# Side-chain replacements in an antibody Fv against a Methylobacterium HPt domain

Target, an HPt domain-containing protein from Methylobacterium: MVQDAPDRPAPPVYDSRTLEELEGIFGRTRLMDLLDRLKTEIGERLQAPVAERAALGQDAHTLLSVSGSLGFLDLSSRCSEVERACLQGADLTAPLAAARKSAATAVAAIRALQDRT

Starting antibody Fv: VH: QVQLVQSGAEVKKPGASVKVSCKASGYRSHNVYISWVRQAPGQGIEWMGWIKLYRGTTNYAQKVQGRVTMTTDRSTSTAYMDLRSLRSDDTAVYYCARERIELGKRGGFYLVIDVWGQGTTVTVSS VL: DVVMTQSPLSLPVTLGQPASISCRSSQSLLNSFGLNALNWFQQRPGQSPRRLIYKASSRASGVPDRFSGSGSGTDFTLKISRVEAEDVGFYYCMQVLRLPFTFGGGTKVEIK

This is the structural model for those sequences.
Amino acid sequence: MVQDAPDRPAPPVYDSRTLEELEGIFGRTRLMDLLDRLKTEIGERLQAPVAERAALGQDAHTLLSVSGSLGFLDLSSRCSEVERACLQGADLTAPLAAARKSAATAVAAIRALQDRT
Amino acid sequence: QVQLVQSGAEVKKPGASVKVSCKASGYRSHNVYISWVRQAPGQGIEWMGWIKLYRGTTNYAQKVQGRVTMTTDRSTSTAYMDLRSLRSDDTAVYYCARERIELGKRGGFYLVIDVWGQGTTVTVSS
Amino acid sequence: DVVMTQSPLSLPVTLGQPASISCRSSQSLLNSFGLNALNWFQQRPGQSPRRLIYKASSRASGVPDRFSGSGSGTDFTLKISRVEAEDVGFYYCMQVLRLPFTFGGGTKVEIK
Repeated sequence: MVQDAPDRPAPPVYDSRTLEELEGIFGRTRLMDLLDRLKTEIGERLQAPVAERAALGQDAHTLLSVSGSLGFLDLSSRCSEVERACLQGADLTAPLAAARKSAATAVAAIRALQDRT
Repeated sequence: QVQLVQSGAEVKKPGASVKVSCKASGYRSHNVYISWVRQAPGQGIEWMGWIKLYRGTTNYAQKVQGRVTMTTDRSTSTAYMDLRSLRSDDTAVYYCARERIELGKRGGFYLVIDVWGQGTTVTVSS
Repeated sequence: DVVMTQSPLSLPVTLGQPASISCRSSQSLLNSFGLNALNWFQQRPGQSPRRLIYKASSRASGVPDRFSGSGSGTDFTLKISRVEAEDVGFYYCMQVLRLPFTFGGGTKVEIK
């Protein structure tokens, strides 16, 4: 029986250095508001059943920008994959499932960040 | 359309207090930051602090800390700035202005001041 | 505090001619996203300030295209390509990178 290579650490849900820099620029109150905005955008743009590919593609683009700017790079990457699939007319099942899973993890992390103080 | 409407002019004696109101209308955002600034006659514009309209969280400029209190009434969407122990050099036009953080088209956040109140003249004289 | 320096303090200009206003900051206004945290405001006589330019170069809604902003880091310029009578008043730059937010001393534009 052969063991696989050692586990690699899972990618972080967010880049803590990005959030520290944003707190330095805008202060904690504004940073918490931006994190609330990401939670709202996730609910409005990613949670609902897909009605149209063009609308989903636009929503995914918005989400990749908001999440990426807050340092939620996995979510940003998954939203980029959703946008690409929409533009190419590709199957949405796997990309959308991956984005929704990353978003659930991001929401939990945001709640934990907001509870620390 | 977003508007900020301020209370009317005030004439005060040194040592008194003044409370200026700023009512926000025409917008449903719950993330409304109101900055207060003042402009003394013949001088530039000085930032005094901000308040988050619906939560009441504040940040005061060091120069006025201890003499200013900013409060809100969320039921009327109104911000208040109370300046105490007035001196003649507090004579100024006081403005409220809405701050907003926006997202650039290529990502990245930036701060803008997009709407100004009409101003409230406060005169402090004996 | 970030010091904002405007020049000139007074700018008499002939109608239809260009005007140029300089704003310099004591430290870079680039934020961590590479965006300049600099706004320009116009204050006509007897009126409150109104937004002209944000992010150093982006025109606010309703601002005529004769207004333009340029520059980055510590050096910024507001230009009016052809001055009209309604452009008389004061112009201020404002940094919004670091508290306390600070303004330039203002530039009075007037028709000569």

The site is mostly helical. It includes the target's hydrophobic Leu22, Ile25, Phe26, Leu34 and Leu70, charged Glu21, Arg30 and Asp33, and polar Thr29 and Ser69. HC and LC mark the antibody's heavy and light chains, each numbered sequentially, and unprefixed contact partners belong to the target.

All structures and binding changes come from a model's assessment of predicted interfaces, not from measurement. Each variant is built on and compared with the incumbent, the best design so far, and is carried forward only where stated.

## HC Y33F

HC Tyr33 lies against Thr29, Arg30 and Asp33, hydrogen-bonding to the last. Phenylalanine gives a predicted loss. The ring keeps its neighbours but cannot make the hydrogen bond, suggesting that the hydroxyl matters.

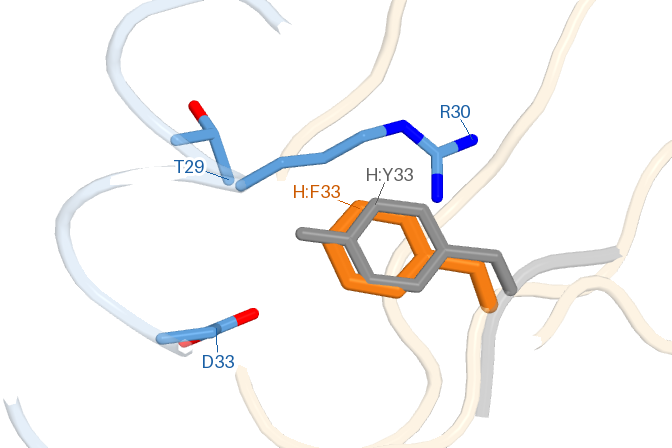
HC Y33F near target Thr29, Arg30 and Asp33, with the old side chain gray, the new one orange and target residues blue. Each close-up shows one of several predicted models, with close polar atoms joined by dashes; the text goes by what most predictions agree on, which may be fewer bonds.

## HC F109L

HC Phe109, in CDR-H3, contacts Phe26, Leu34, Ser69 and Leu70. A predicted loss follows its replacement. Leucine reaches Leu22 but gives up Leu34 and Leu70, and probably fills this hydrophobic patch less well.

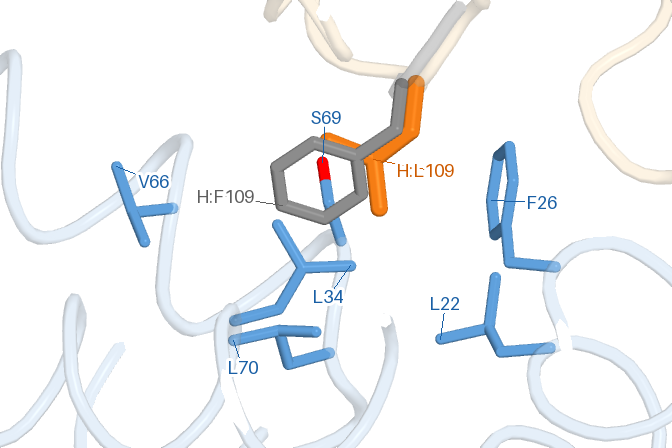
HC F109L among target Leu22, Phe26, Leu34, Ser69 and Leu70.

## HC G108Q

HC Gly108 hydrogen-bonds to Ser69 through its backbone. With glutamine the predicted loss is large, and the model cannot place the antibody reliably. The loop may need glycine's small size or unusual backbone angles.

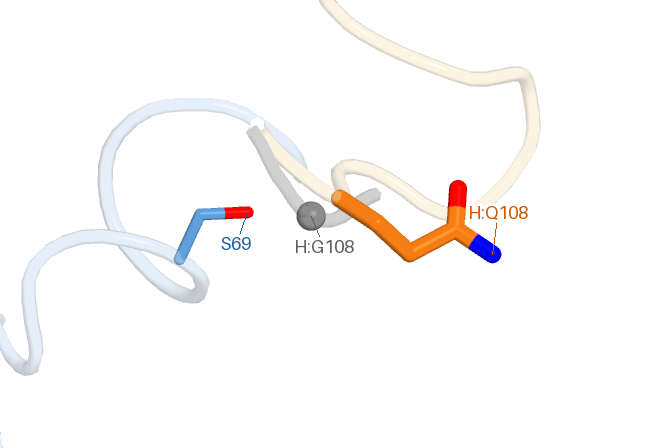
HC G108Q beside target Ser69.

## HC N31R and HC T57N

HC Asn31 rests on Asp33, while HC Thr57 only grazes Thr29. Together the replacements leave predicted binding essentially unchanged. HC Arg31 adds a salt bridge to Asp36, HC Asn57 settles against Thr29, and LC Ser32 meets Glu21, all without net benefit.

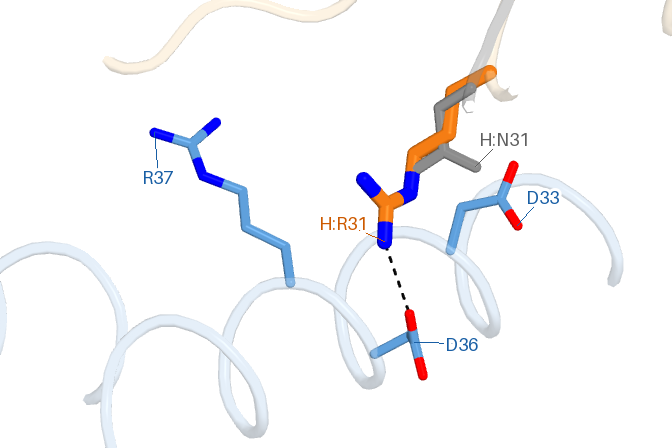
HC N31R near target Asp33, Asp36 and Arg37.

## HC K52R and HC G108R

HC Lys52 forms a salt bridge with Asp33, and HC Gly108 bonds to Ser69. The pair produces a large predicted loss, with no dependable binding geometry. Given the glutamine result, removing the glycine could suffice, though neither replacement is isolated.

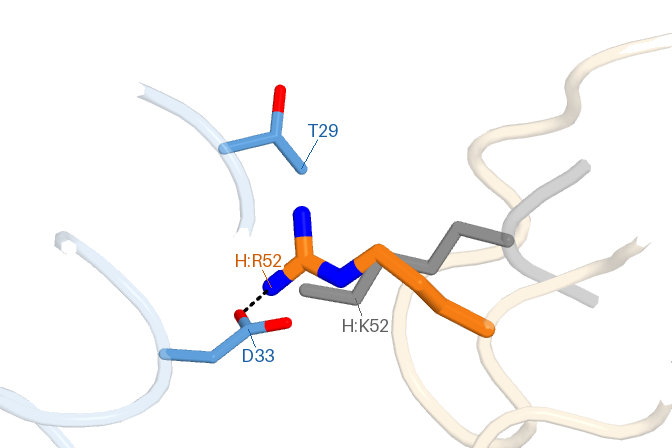
HC K52R near target Thr29 and Asp33.

## HC L111P

HC Leu111 sits against Arg30. Proline brings a large predicted loss and leaves the docking uncertain. Its constrained backbone and missing amide hydrogen may distort CDR-H3.

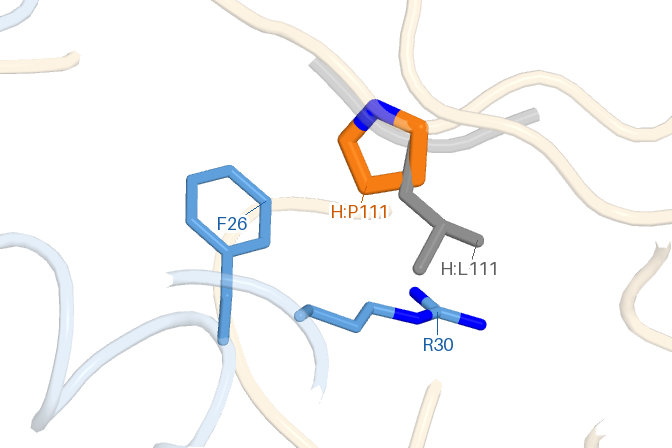
HC L111P near target Phe26 and Arg30.

## HC Y33W

Tryptophan replaces HC Tyr33, the ring that contacts Thr29 and Arg30 and bonds to Asp33. The result is a predicted loss. The indole no longer engages Asp33, and although LC Ser32 gains Glu21, HC Asn31 loses Asp33 and HC Ile101 loses Leu34. Extra bulk seems a poor substitute for a well-placed hydroxyl.

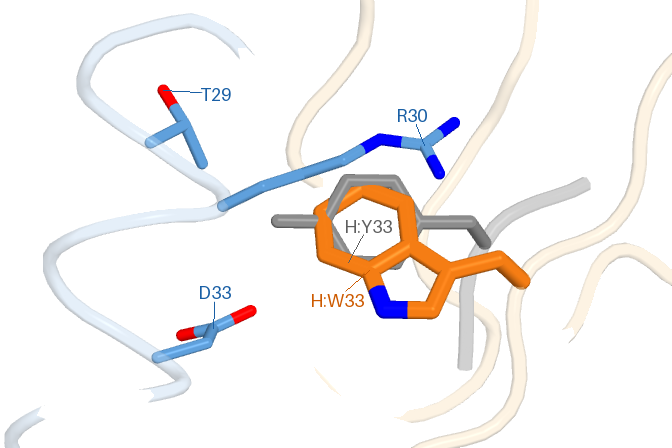
HC Y33W beside target Thr29, Arg30 and Asp33.

## HC Y33N

Here asparagine replaces the same tyrosine beside Thr29, Arg30 and Asp33. The predicted loss is large, and no trustworthy arrangement emerges. Asparagine can donate a hydrogen bond but probably lacks the ring's reach and packing surface.

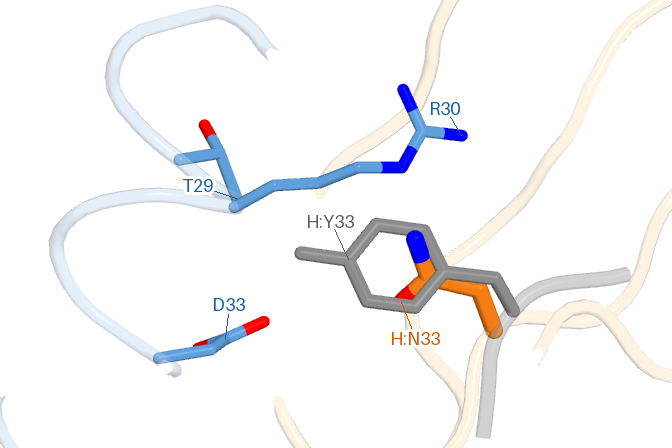
HC Y33N with target Thr29, Arg30 and Asp33.

## LC A37L

LC Ala37, in CDR-L1, has no consistent contact with the target. Leucine yields a predicted gain and enters the incumbent. It makes no consistent contact either, while HC Ile101 loses Leu34 and LC Phe33 loses Leu22. The contacts do not explain the gain.

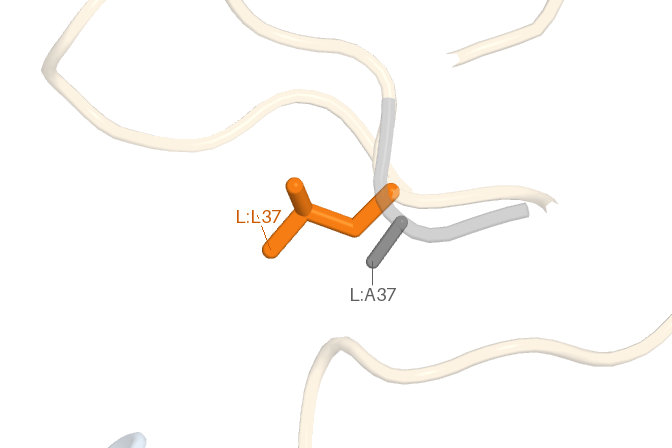
LC A37L, with no target residue close enough to draw.

## HC Y33D and HC F109R

HC Tyr33 bonds to Asp33, and HC Phe109 covers Phe26, Leu34, Ser69 and Leu70. Replacing both causes a large predicted loss, with the complex poorly defined. Aspartate might repel Asp33, and arginine would bring charge into a hydrophobic patch, but their effects cannot be separated.

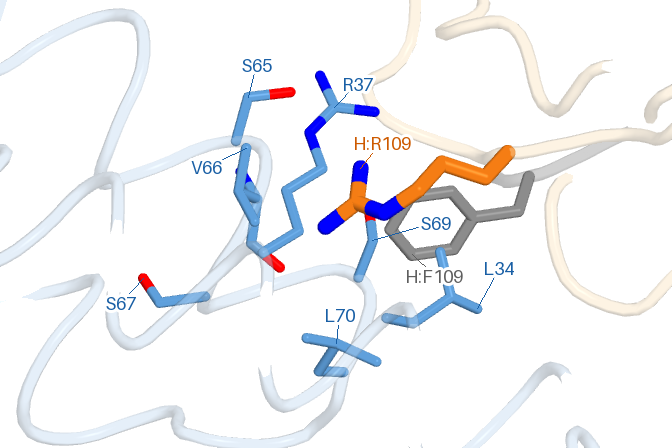
HC F109R laid onto the earlier design's pose, near target Leu34, Val66, Ser69 and Leu70.

## LC L97S

LC Leu97, in CDR-L3, brushes Ile25. Serine gives a predicted gain and is carried forward. It only skims Gly24 and Ile25, but HC Ile101 regains Leu34, HC Phe109 adds Leu22, and HC Leu111 meets Phe26. The smaller side chain may let CDR-H3 seat more closely.

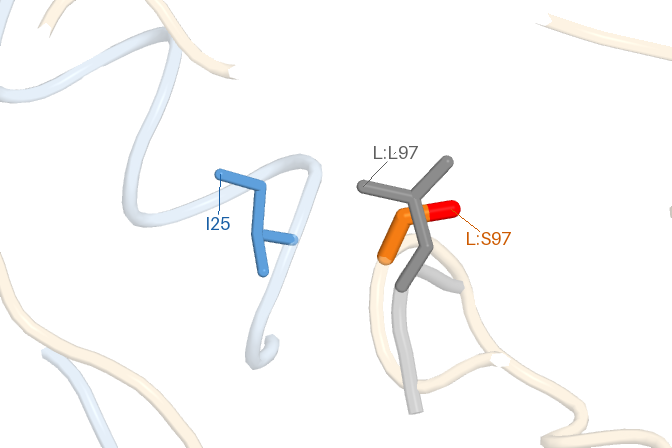
LC L97S beside target Ile25.

## HC Y110L

HC Tyr110 makes only glancing contact with Phe26. Leucine incurs a large predicted loss. It has no stable target contact, HC Leu111 leaves Phe26, and LC Phe33 leaves Gly68. The tyrosine may support the surrounding loops.

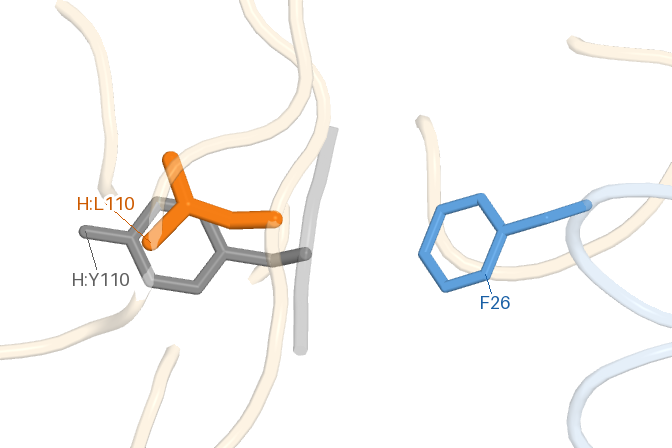
HC Y110L near target Phe26.

## HC E99D and LC N31T

HC Glu99 lies against Arg30 and forms a salt bridge with it, while LC Asn31 grazes Glu21 and Ile25. A predicted gain brings both replacements into the incumbent. HC Asp99 keeps the bridge, LC Thr31 stays peripheral, and HC Trp50 gains Arg30. The shorter acid may reposition that arginine, but neither replacement can be credited alone.

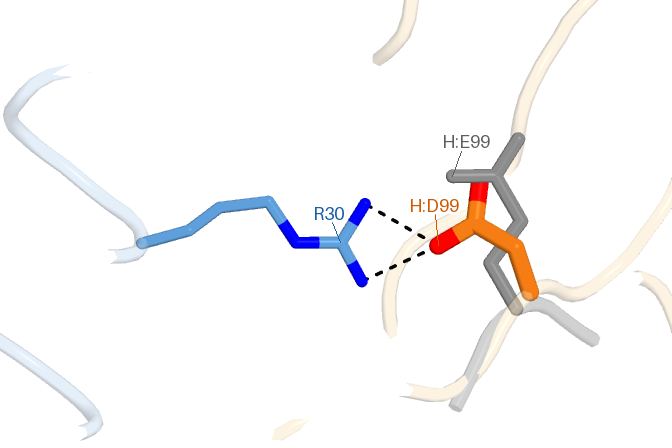
HC E99D beside target Arg30.

## LC L99Y

LC Leu99 lightly touches the stretch from Gly24 to Gly27. Tyrosine makes no appreciable difference to predicted binding. It presses against Phe26 and hydrogen-bonds to its backbone, perhaps only repaying the cost of taking the hydroxyl out of water.

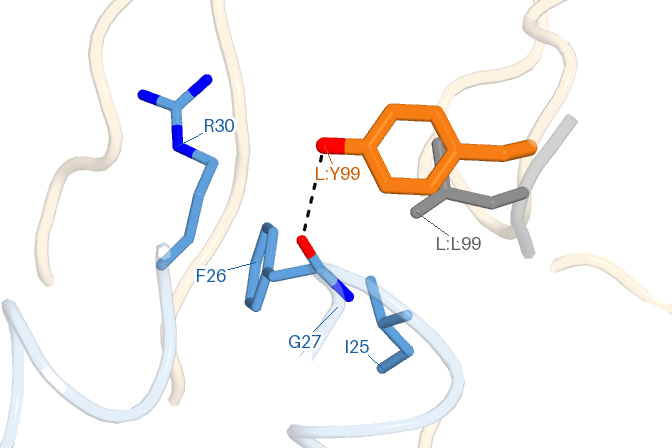
LC L99Y near target Ile25, Phe26, Gly27 and Arg30.

## HC N31H and LC S32H

In the incumbent, HC Asn31 just reaches Asp33, and LC Ser32 hydrogen-bonds to Glu21 through side chain and backbone. The histidines together give a predicted loss. HC His31 has no persistent contact, whereas LC His32 packs and bonds with both Thr18 and Glu21. These contacts do not reveal which replacement is responsible.

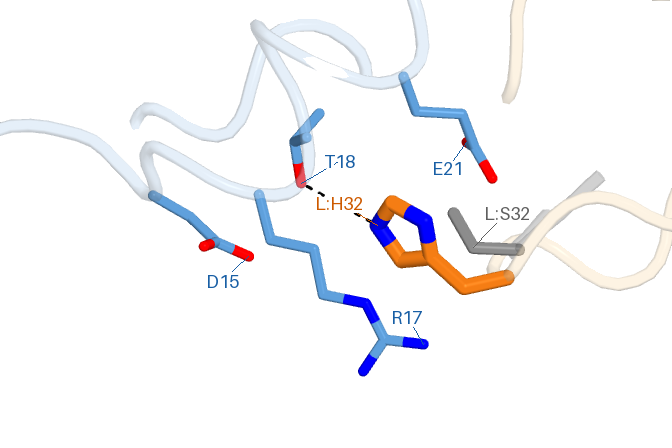
LC S32H near target Asp15, Arg17, Thr18 and Glu21.

## LC R98K and LC L99Y

LC Arg98 skims Gly24 and Ile25, and LC Leu99 skims Gly24 through Gly27. Predicted binding stays about level. Lysine remains marginal and tyrosine again engages Phe26, while HC Trp50 loses Arg30 and HC Thr57 loses Thr29. As with tyrosine alone, the added bond brings no evident advantage.

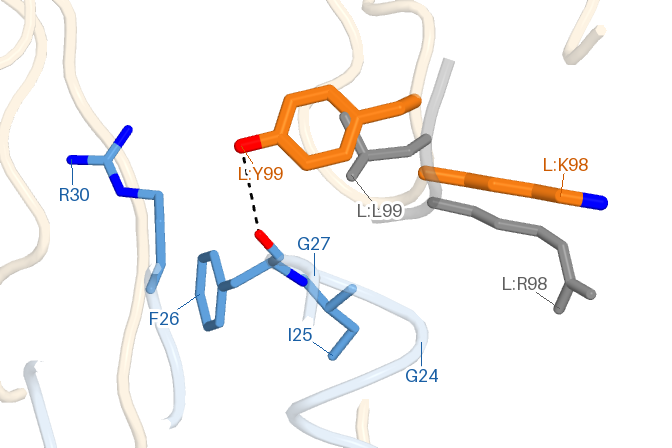
LC R98K and LC L99Y near target Gly24, Ile25, Phe26, Gly27 and Arg30.

## The resulting design

Best design overall: VH: QVQLVQSGAEVKKPGASVKVSCKASGYRSHNVYISWVRQAPGQGIEWMGWIKLYRGTTNYAQKVQGRVTMTTDRSTSTAYMDLRSLRSDDTAVYYCARDRIELGKRGGFYLVIDVWGQGTTVTVSS VL: DVVMTQSPLSLPVTLGQPASISCRSSQSLLTSFGLNLLNWFQQRPGQSPRRLIYKASSRASGVPDRFSGSGSGTDFTLKISRVEAEDVGFYYCMQVSRLPFTFGGGTKVEIK

It carries HC E99D with LC N31T, A37L and L97S, for a large predicted gain over the start. Its interface is confidently modelled, and LC Leu37 now rests against Ile25.

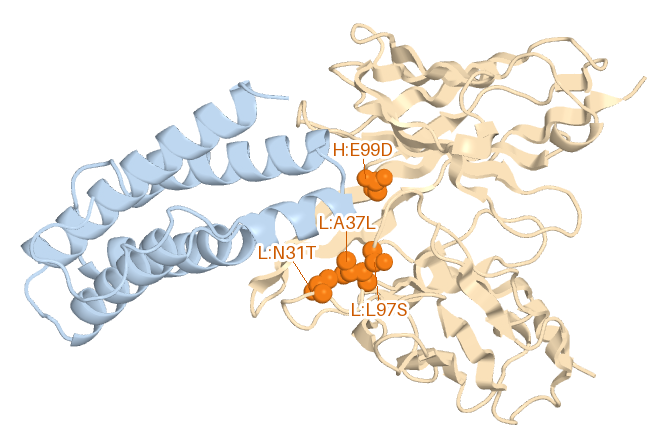
The whole final complex, with the target pale blue, the binder pale orange and side chains differing from the start as orange spheres.

## What this target wants

The predictions favor a hydrophobic CDR-H3 over the patch around Phe26, Leu34 and Leu70, with an aromatic HC Phe109 flanked by HC Ile101 and Leu111, and HC Leu103 on Val66. They also favor glycine at HC 108, bonded to Ser69, and tyrosine at HC 110, despite its slight direct contact.

Alongside, the modelled interface pairs Asp33 with the HC Tyr33 hydroxyl and positively charged HC Lys52, Arg30 with an acid at HC 99 and the HC Trp50 ring, and Glu21 with LC Ser32. The light chain does better in prediction with leucine at 37 and a small serine at 97.

The predictions argue against replacing HC Tyr33, shrinking the aromatics at HC 109 or 110, enlarging HC Gly108, or putting proline at HC 111. Extra polar contacts at the rim, towards Asp36, Thr18 or the Phe26 backbone, bring no predicted gain in the variants tried.